Editing a minibinder against lactoylglutathione lyase

The surface covered by this minibinder lay mostly at the C-terminal end of lactoylglutathione lyase from Rhodobacterales, taking in a short helix, the tail after it and parts of the neighboring strands. All structures and binding effects described here were computed rather than measured.

Target sequence: MTAHTTAPAQPQMIFVNLPSTDIARARAFYAGLGFPFDERFCNSDSLMVGVSDTIHLMILDREKFASFSPCPVAPGGTVGALVCLSQPSAASVDAFVTRALVHGGRDNNKTQEAGDFMYGRSVCDPDGNVLEIMWMDVDRALKAWGMAA

Starting binder sequence: SEEEREREIIRRIREFMREAQRVDVRDREAKRRYARKLRRFLRENFGPDTEISPEVELALAILFFLLWRQFGNQNELARMAD

Predicted structure:
């Protein structure tokens, strides 16, 4: 067994649970943004939204969400988490926001940019869950920090 | 070795991550000192012809994301190193 590799292991995964009061409306939003679903875990009270092979959002009916929580669920209009998803380009960040607005989301009007190497925006899904959307280019960031030629 | 050099670079990047969390964002001099140290490190280790491994690239991406969270305007922070 080598110090830096082992037999193929299952990658670590993340499932971010988000509450919803209208699963059909949430489905229309995420489908409109082009996210795939794992239909094995979708039903009248839940959606499994694929972000990547190892990153998923689980949209749960508010009562179901509450059933897993040891604490009260945050009231409407409050924010408990900011989910930040990456995009391959600044243009795709803007395209994501445009599609979000068409499909019932809301622009949070929080544009952030840093030179030509980072660009981010923020939307809410129809249930008020915040999605930050950002692009960052590491090579361009290094240039902005003054790498020598 | 190349692996040892890469591990040391990643270790140093993680140190910059931790140090960023300790900088008082309202303290201009502390921000300037941090930015100058970071710029020096980046210049010493990443030239225009340096190939960056996936592991180092990931560490840098995380660092720059944390700088964005901690300081907001990363462009402004980089300019403070001048």
């Amino acid at each position: 067994m080598t110090a830096h590799t082992t037999a193929p292991a299952q990658p670590q995964m993340i499932f971010v649970n988000l509450p919803s009061t209208d699963i059909a409306r949430a489905r229309a939003f995420y489908a409109g943004l082009g996210f795939p679903f794992d239909e094995r875990f979708c039903n009248s009270d839940s959606l499994m939204v694929g972000v990547s092979d190892t990153i998923h959002l689980m949209i749960l009916d508010r009562e179901k969400f509450a059933s897993f929580s040891p604490c009260p669920v945050a009231p409407g209009g409050t924010v408990g988490a900011l989910v930040c998803l990456s995009q391959p380009s600044a243009a795709s960040v803007d395209a994501f926001v445009t599609r979000a607005l068409v499909h019932g989301g809301r622009d949070n009007n929080k544009t952030q940019e840093a030179g030509d190497f980072m660009y981010g925006r923020s939307v809410c899904d129809p249930d008020g869950n915040v999605l930050e959307i950002m692009w960052m280019d590491v090579d361009r960031a290094l240039k902005a920090w003054g790498m020598a030629a | 070795s190349e692996e040892e050099r890469e591990r040391e670079i990643i270790r140093r990047i993680r140190e910059f991550m931790r140090e960023a969390q300790r900088v008082d964002v309202r303290d201009r001099e502390a921000k300037r000192r941090y930015a100058r140290k970071l710029r020096r490190f980046l210049r010493e280790n990443f030239g225009p012809d340096t190939e960056i491994s996936p592991e180092v690239e990931l560490a840098l991406a995380i660092l720059f994301f944390l700088l964005w969270r901690q300081f907001g305007n990363q462009n402004e922070l980089a300019r403070m190193a001048d």

Below, residues numbered up to 82 belong to the binder, and those with higher numbers to the target. At the start, the binder's second, third and fourth helices gathered around target W145, with further contacts to V138 and L142. Binder R43 hydrogen-bonded to the backbone of the target helix's last residue, while W68 and R69 reached the strands. Each design was built on the best one so far, called the baseline, and compared with it.

Provided A35->W + F46->H + P48->F were present, the binder's hold on the target was predicted to loosen. A35 had rested against target W145, while the loop residues F46 and P48 had covered L142 and the tail. The design gave no reliable pose, so the new contacts were unknown. Added bulk and lost hydrophobic contact were both possible causes.

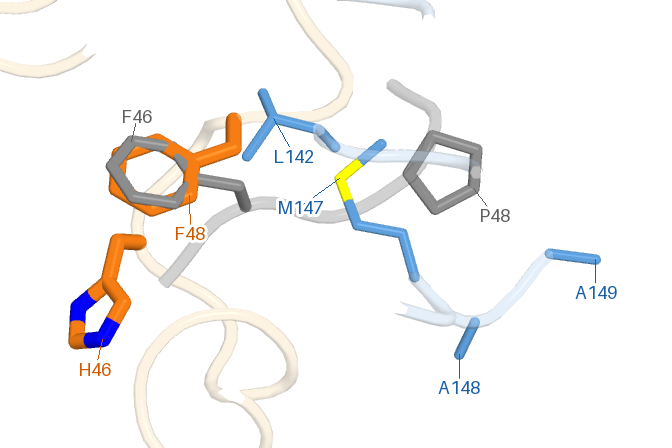
P48->F and F46->H, laid onto the earlier pose near target L142, M147, A148 and A149, with old side chains gray, new ones orange and target residues blue. The close-ups each come from a single predicted structure, whose polar contacts are dashed; the description keeps to bonds found in a majority of the models.

For L42->I, the model expected binding to rise. Like leucine, isoleucine at this second-helix site lay against target L142 and W145. Nearby, R43 gained a hydrogen bond to the M147 backbone and contact with A148, although F64 lost M136. Moving the side chain's branch closer to the backbone may have helped the tail settle. This design became the baseline.

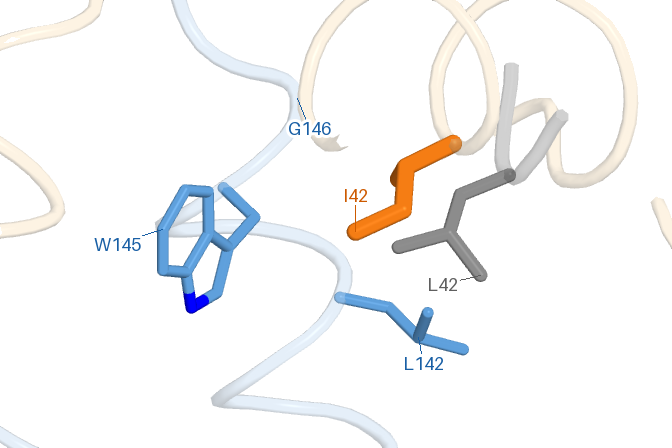
L42->I beside target L142, W145 and G146.

Relative to the baseline, R43->L + R69->V seemed, in the model, to strongly disfavor complex formation. R43 had hydrogen-bonded to the backbone of target G146 and M147, and R69 had formed a salt bridge with E132. Hydrocarbon side chains can do neither. No dependable pose emerged, and the effects of the two edits could not be separated.

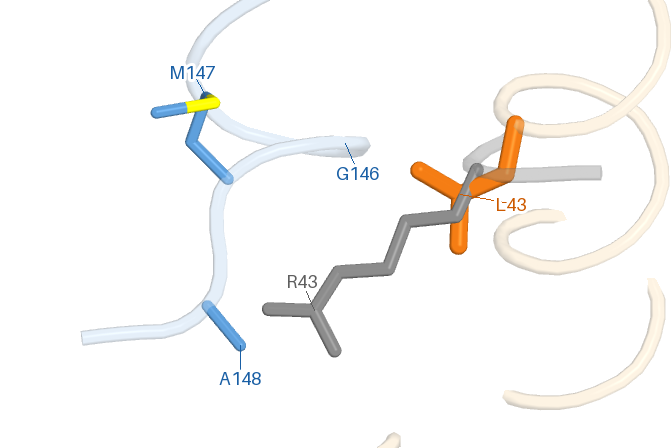
R43->L beside target G146, M147 and A148.

With L77->R + A78->T in the fourth helix, the predicted hold weakened. Both original residues had touched target W145. In a shifted pose, R77 instead met N109 and T111, making a backbone hydrogen bond with N109 but lying near the like-charged R121, and T78 had no stable partner. Charge repulsion and a less covered tryptophan may both have contributed.

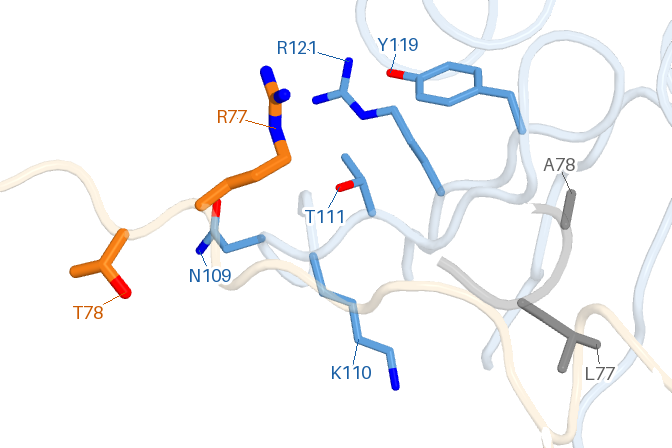
L77->R and A78->T near target N109, T111 and R121, with the old binder laid onto the new pose.

For R43->Y + L60->R, binding was expected to fall. Tyrosine still touched target G146 and A148 but lacked arginine's hydrogen bonds to the backbone. In the third helix, R60 kept L142 and gave up V138, placing a charge where leucine had suited a nonpolar patch. Either change could have accounted for the decline.

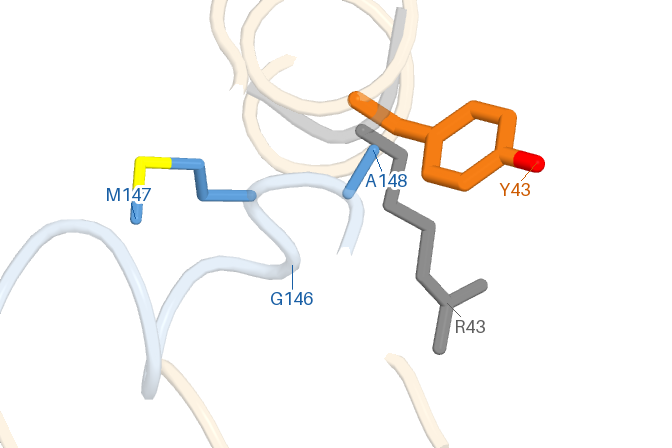
R43->Y beside target G146, M147 and A148.

Compared with the baseline, F46->M + F64->L + F65->V appeared far less favorable to the modelled complex. M46 still met target L142, but L64 sat against M136, V138 and A141, without the old ring's reach to L142 and W145. V65 traded C84 for M136. Removing three aromatic rings together probably left the interface less well filled.

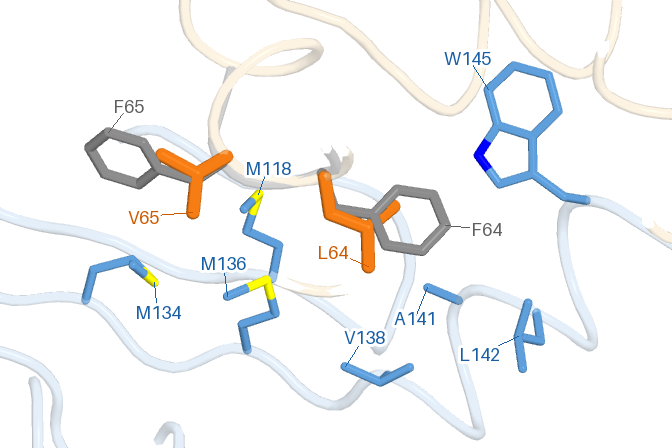
F64->L and F65->V near target M134, M136, V138, A141, L142 and W145.

Provided Q74->F was present, the binder's grip was predicted to slacken. Glutamine at this fourth-helix position had touched target F117, and phenylalanine added A114 and M118. Elsewhere, R43 lost its hydrogen bond to M147. The contacts did not clearly explain the result, but touching more of the target was not enough.

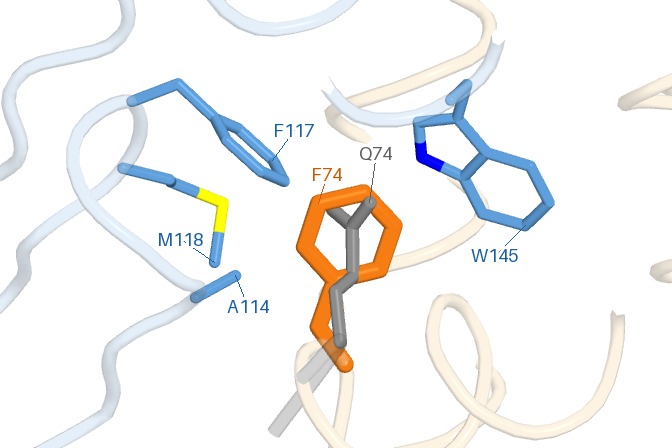
Q74->F beside target A114, F117, M118 and W145.

For I42->M, the model anticipated weaker binding. Methionine also contacted target L142 and W145, but the pose moved, and R39 and R43 lost their hydrogen bonds to the backbone from W145 to M147. Since leucine, isoleucine and methionine all reached the same partners, shape seemed to matter here, with the compact, beta-branched isoleucine fitting best.

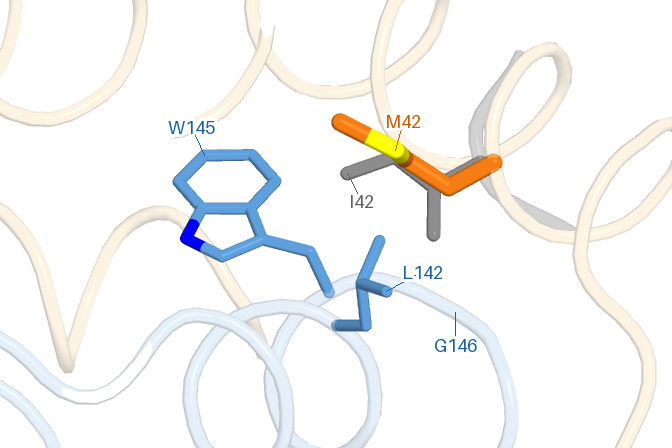
I42->M beside target L142, W145 and G146.

Relative to the baseline, N73->R was predicted to disfavor association. The loop asparagine had leaned on target E113, whereas arginine found no lasting contact. An opposite charge close by did not produce a salt bridge, perhaps because the long, flexible side chain was as comfortable in solvent.

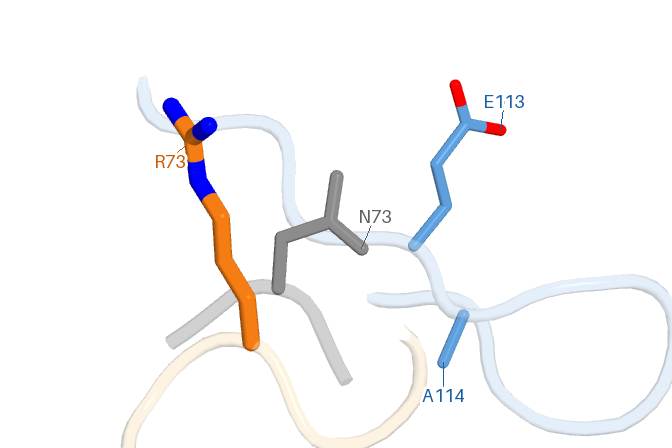
N73->R near target E113 and A114.

With A35->K in place, the modelled hold loosened sharply. Lysine touched target W145 as alanine had, but R39 and R43 lost their hydrogen bonds to W145 and M147, respectively. A long, charged side chain may have disturbed the seating of the second helix. The earlier design containing W35 was also consistent with limited room here.

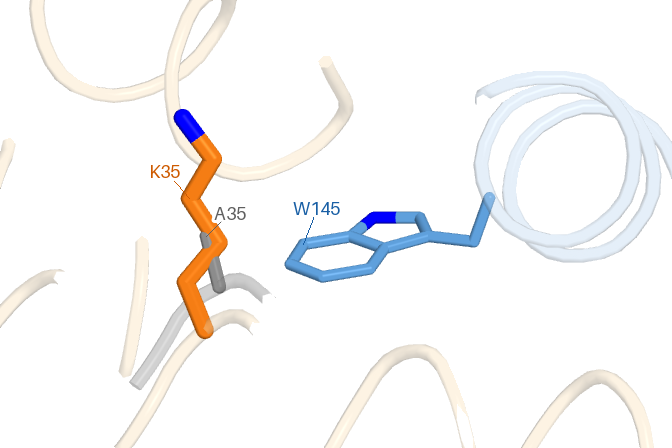
A35->K beside target W145.

For L38->P + R43->A + E57->V, binding was computed to drop. P38 still met target W145, but proline lacks the backbone NH that a helix needs and may have strained it. A43 retained contact with G146 without any hydrogen bond, and V57 only grazed V138, which glutamate had rested against. No single cause could be picked out.

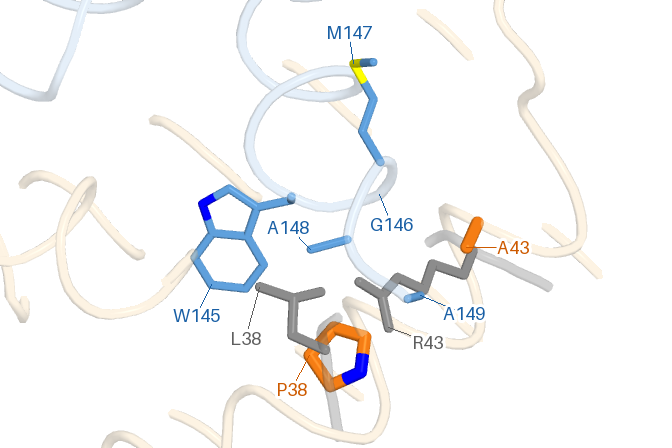
R43->A and L38->P near target W145, G146, M147 and A148.

Measured against the baseline's model, A61->Y + A78->I seemed to favor complex formation. A61 had scarcely reached target M136 and V138, whereas tyrosine lay against them. I78 extended alanine's contact with W145 to F117 and A144, and Q74 gained a hydrogen bond to W145. The larger side chains probably filled spare room along nonpolar surfaces, though their separate shares were unknown. Both edits entered the baseline.

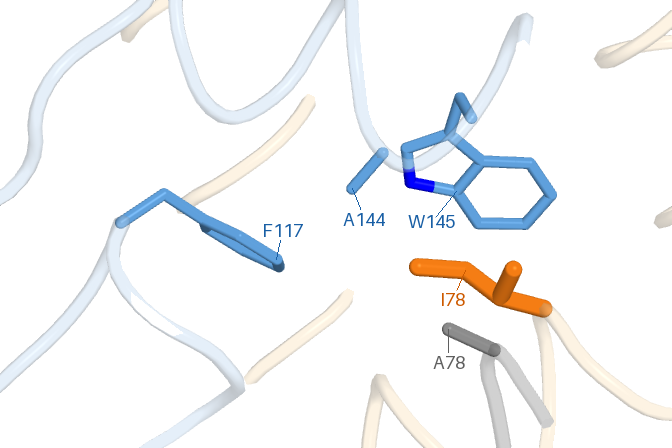
A78->I beside target F117, A144 and W145.

Provided E57->R + L60->Q were present, the predicted hold stayed about the same. R57 kept target V138 and added a salt bridge with D139. Q60 touched V138 and L142 as leucine had, but with a polar group. A gain in charge pairing may have offset poorer hydrophobic contact, or both effects may have been small. Neither edit was kept from this design.

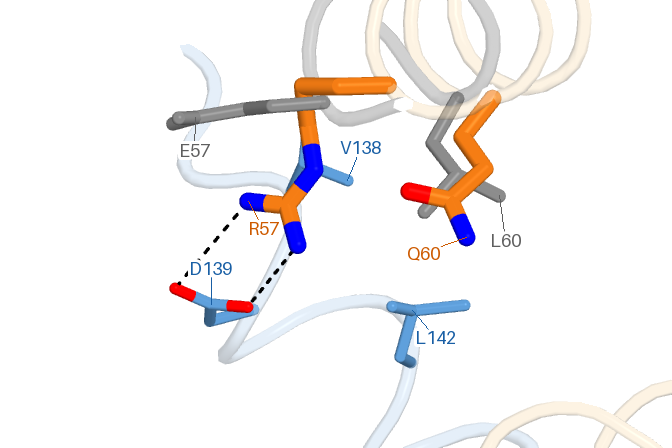
L60->Q and E57->R beside target V138, D139 and L142.

For R39->V + F64->Y, the model expected binding to decline. Valine touched target W145 and A148 but could not replace arginine's hydrogen bond to the W145 backbone. Y64 kept M136, A141 and W145 while losing L142. Its hydroxyl may have been awkward in this nonpolar site, although the lost hydrogen bond offered another explanation.

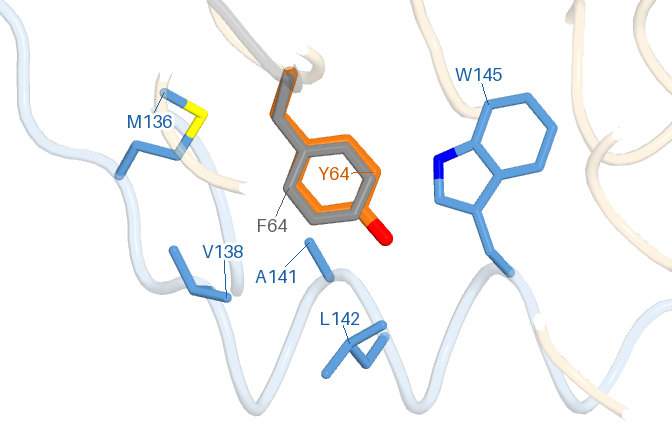
F64->Y near target M136, V138, A141, L142 and W145.

Relative to the baseline, Y61->N + I78->F appeared to disfavor the predicted complex. The smaller, polar N61 held on to target V138 but let go of M136. F78 met F117 and W145 without A144, and the hydrogen bond from Q74 to W145 disappeared. This suggested that position 61 benefited from bulk, while a flat ring may have fitted position 78 less well than isoleucine.

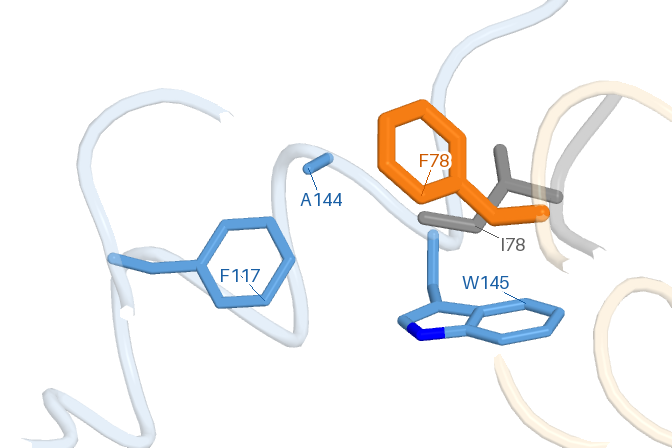
I78->F beside target F117, A144 and W145.

With Q21->M + E57->R + F65->Y, the binder's hold was predicted to tighten. R57 again paired with target D139, this time with L60 intact. F65 had only brushed the strands, whereas Y65 settled against M134, which Y61 now also reached. Position 21, in the first helix, had no consistent target contact before or after. The salt bridge and closer strand contact were plausible contributors, and all three edits were carried forward.

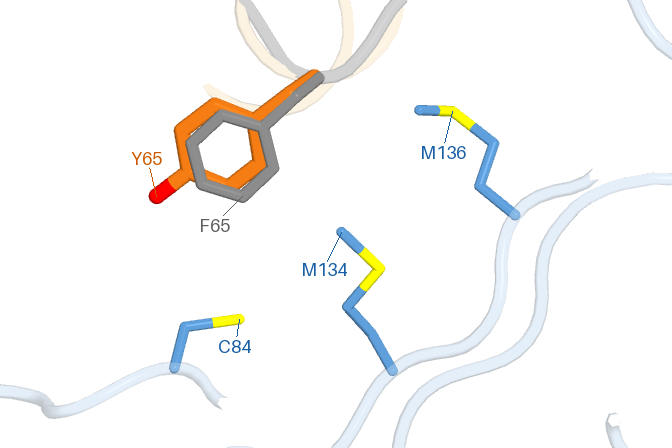
F65->Y near target C84, M134 and M136.

For R39->Q + R43->M + F64->Y, the model expected binding to fall steeply. Q39 and M43 still touched target W145 and G146, respectively, but the arginines' hydrogen bonds to the backbone were gone. Y64 once more missed L142. The size of the decline suggested that the losses added up, though none was tested alone.

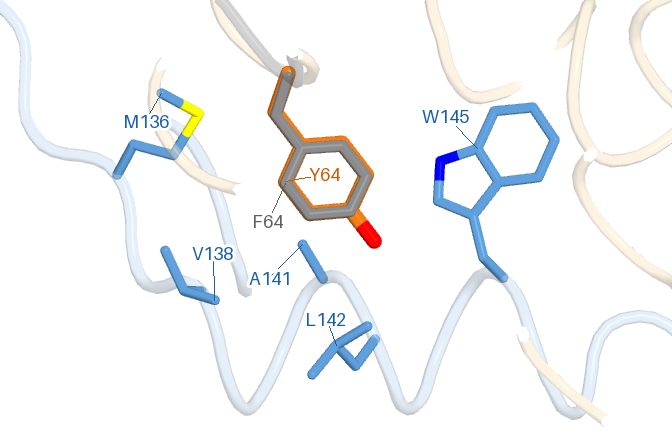
F64->Y beside target M136, A141, L142 and W145.

Set against the baseline, R43->D + R57->E seemed to make the modelled complex less favorable. D43 kept a hydrogen bond to the backbone of target M147 but not G146. Aspartate cannot donate to backbone carbonyls as arginine can. E57 still touched V138 but gave up the salt bridge with D139, so both charge reversals may have been costly.

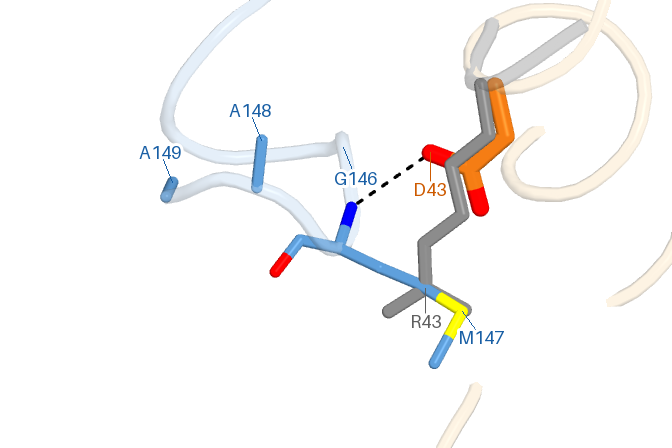
R43->D beside target G146, M147, A148 and A149.

Provided R43->T + I52->T + Y61->F were present, the predicted grip eased. T43 touched target G146 without the backbone hydrogen bonds, and T52 lost the loop isoleucine's faint contact with D139 and L142. F61 preserved tyrosine's contacts with M134, M136 and V138. Losing R43 was therefore a likelier cause than losing the hydroxyl, though this design could not settle it.

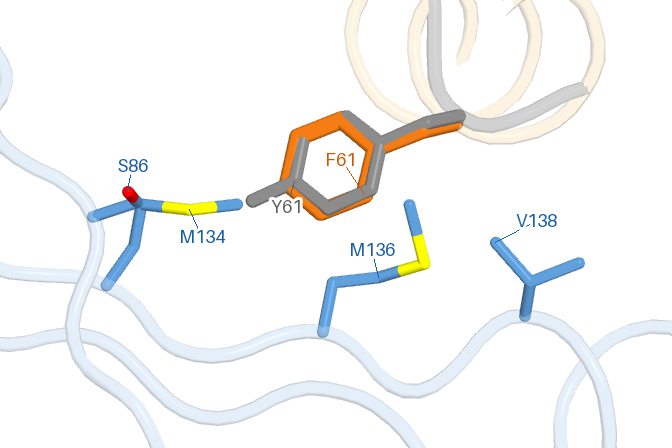
Y61->F near target S86, M134, M136 and V138.

The best design overall carried Q21->M + L42->I + E57->R + A61->Y + F65->Y + A78->I. It was predicted to bind far better than the starting binder, and its interface was modelled with confidence.

Final binder sequence: SEEEREREIIRRIREFMREAMRVDVRDREAKRRYARKLRRFIRENFGPDTEISPEVRLALYILFYLLWRQFGNQNELIRMAD

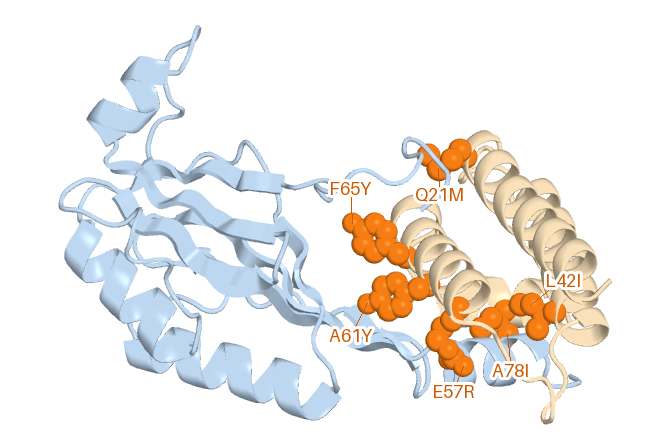
The whole final complex, with the target pale blue, the binder pale orange and the side chains that differ from the start shown as orange spheres.

For this target, the predictions favored a close, largely nonpolar enclosure of W145 and L142. The binder supplied it with a small alanine at 35, beta-branched isoleucines at 42 and 78, phenylalanines at 46 and 64, and leucines at 38, 60, 67 and 77. Toward target M134 and M136, the favored designs had aromatic rings at 61 and 65, while W68 covered C84, Q112 and M118.

Around that core, the predictions favored arginines at 39 and 43, which hydrogen-bonded to the target backbone from W145 to M147. Every design that replaced either one fared worse, though always with other edits present. The best design also paired R57 with target D139 and R69 with E132, and used Q74 to hydrogen-bond to W145.

The clearest things to avoid, each tested alone, were lysine at 35, methionine at 42, arginine at 73 and phenylalanine at 74. Combined edits also argued against charges at 60 or 77, proline at 38, and leucine or tyrosine at 64. Overall, the predictions favored filling spare room with well-shaped side chains while preserving the hydrogen bonds to the end of the target's helix and its tail.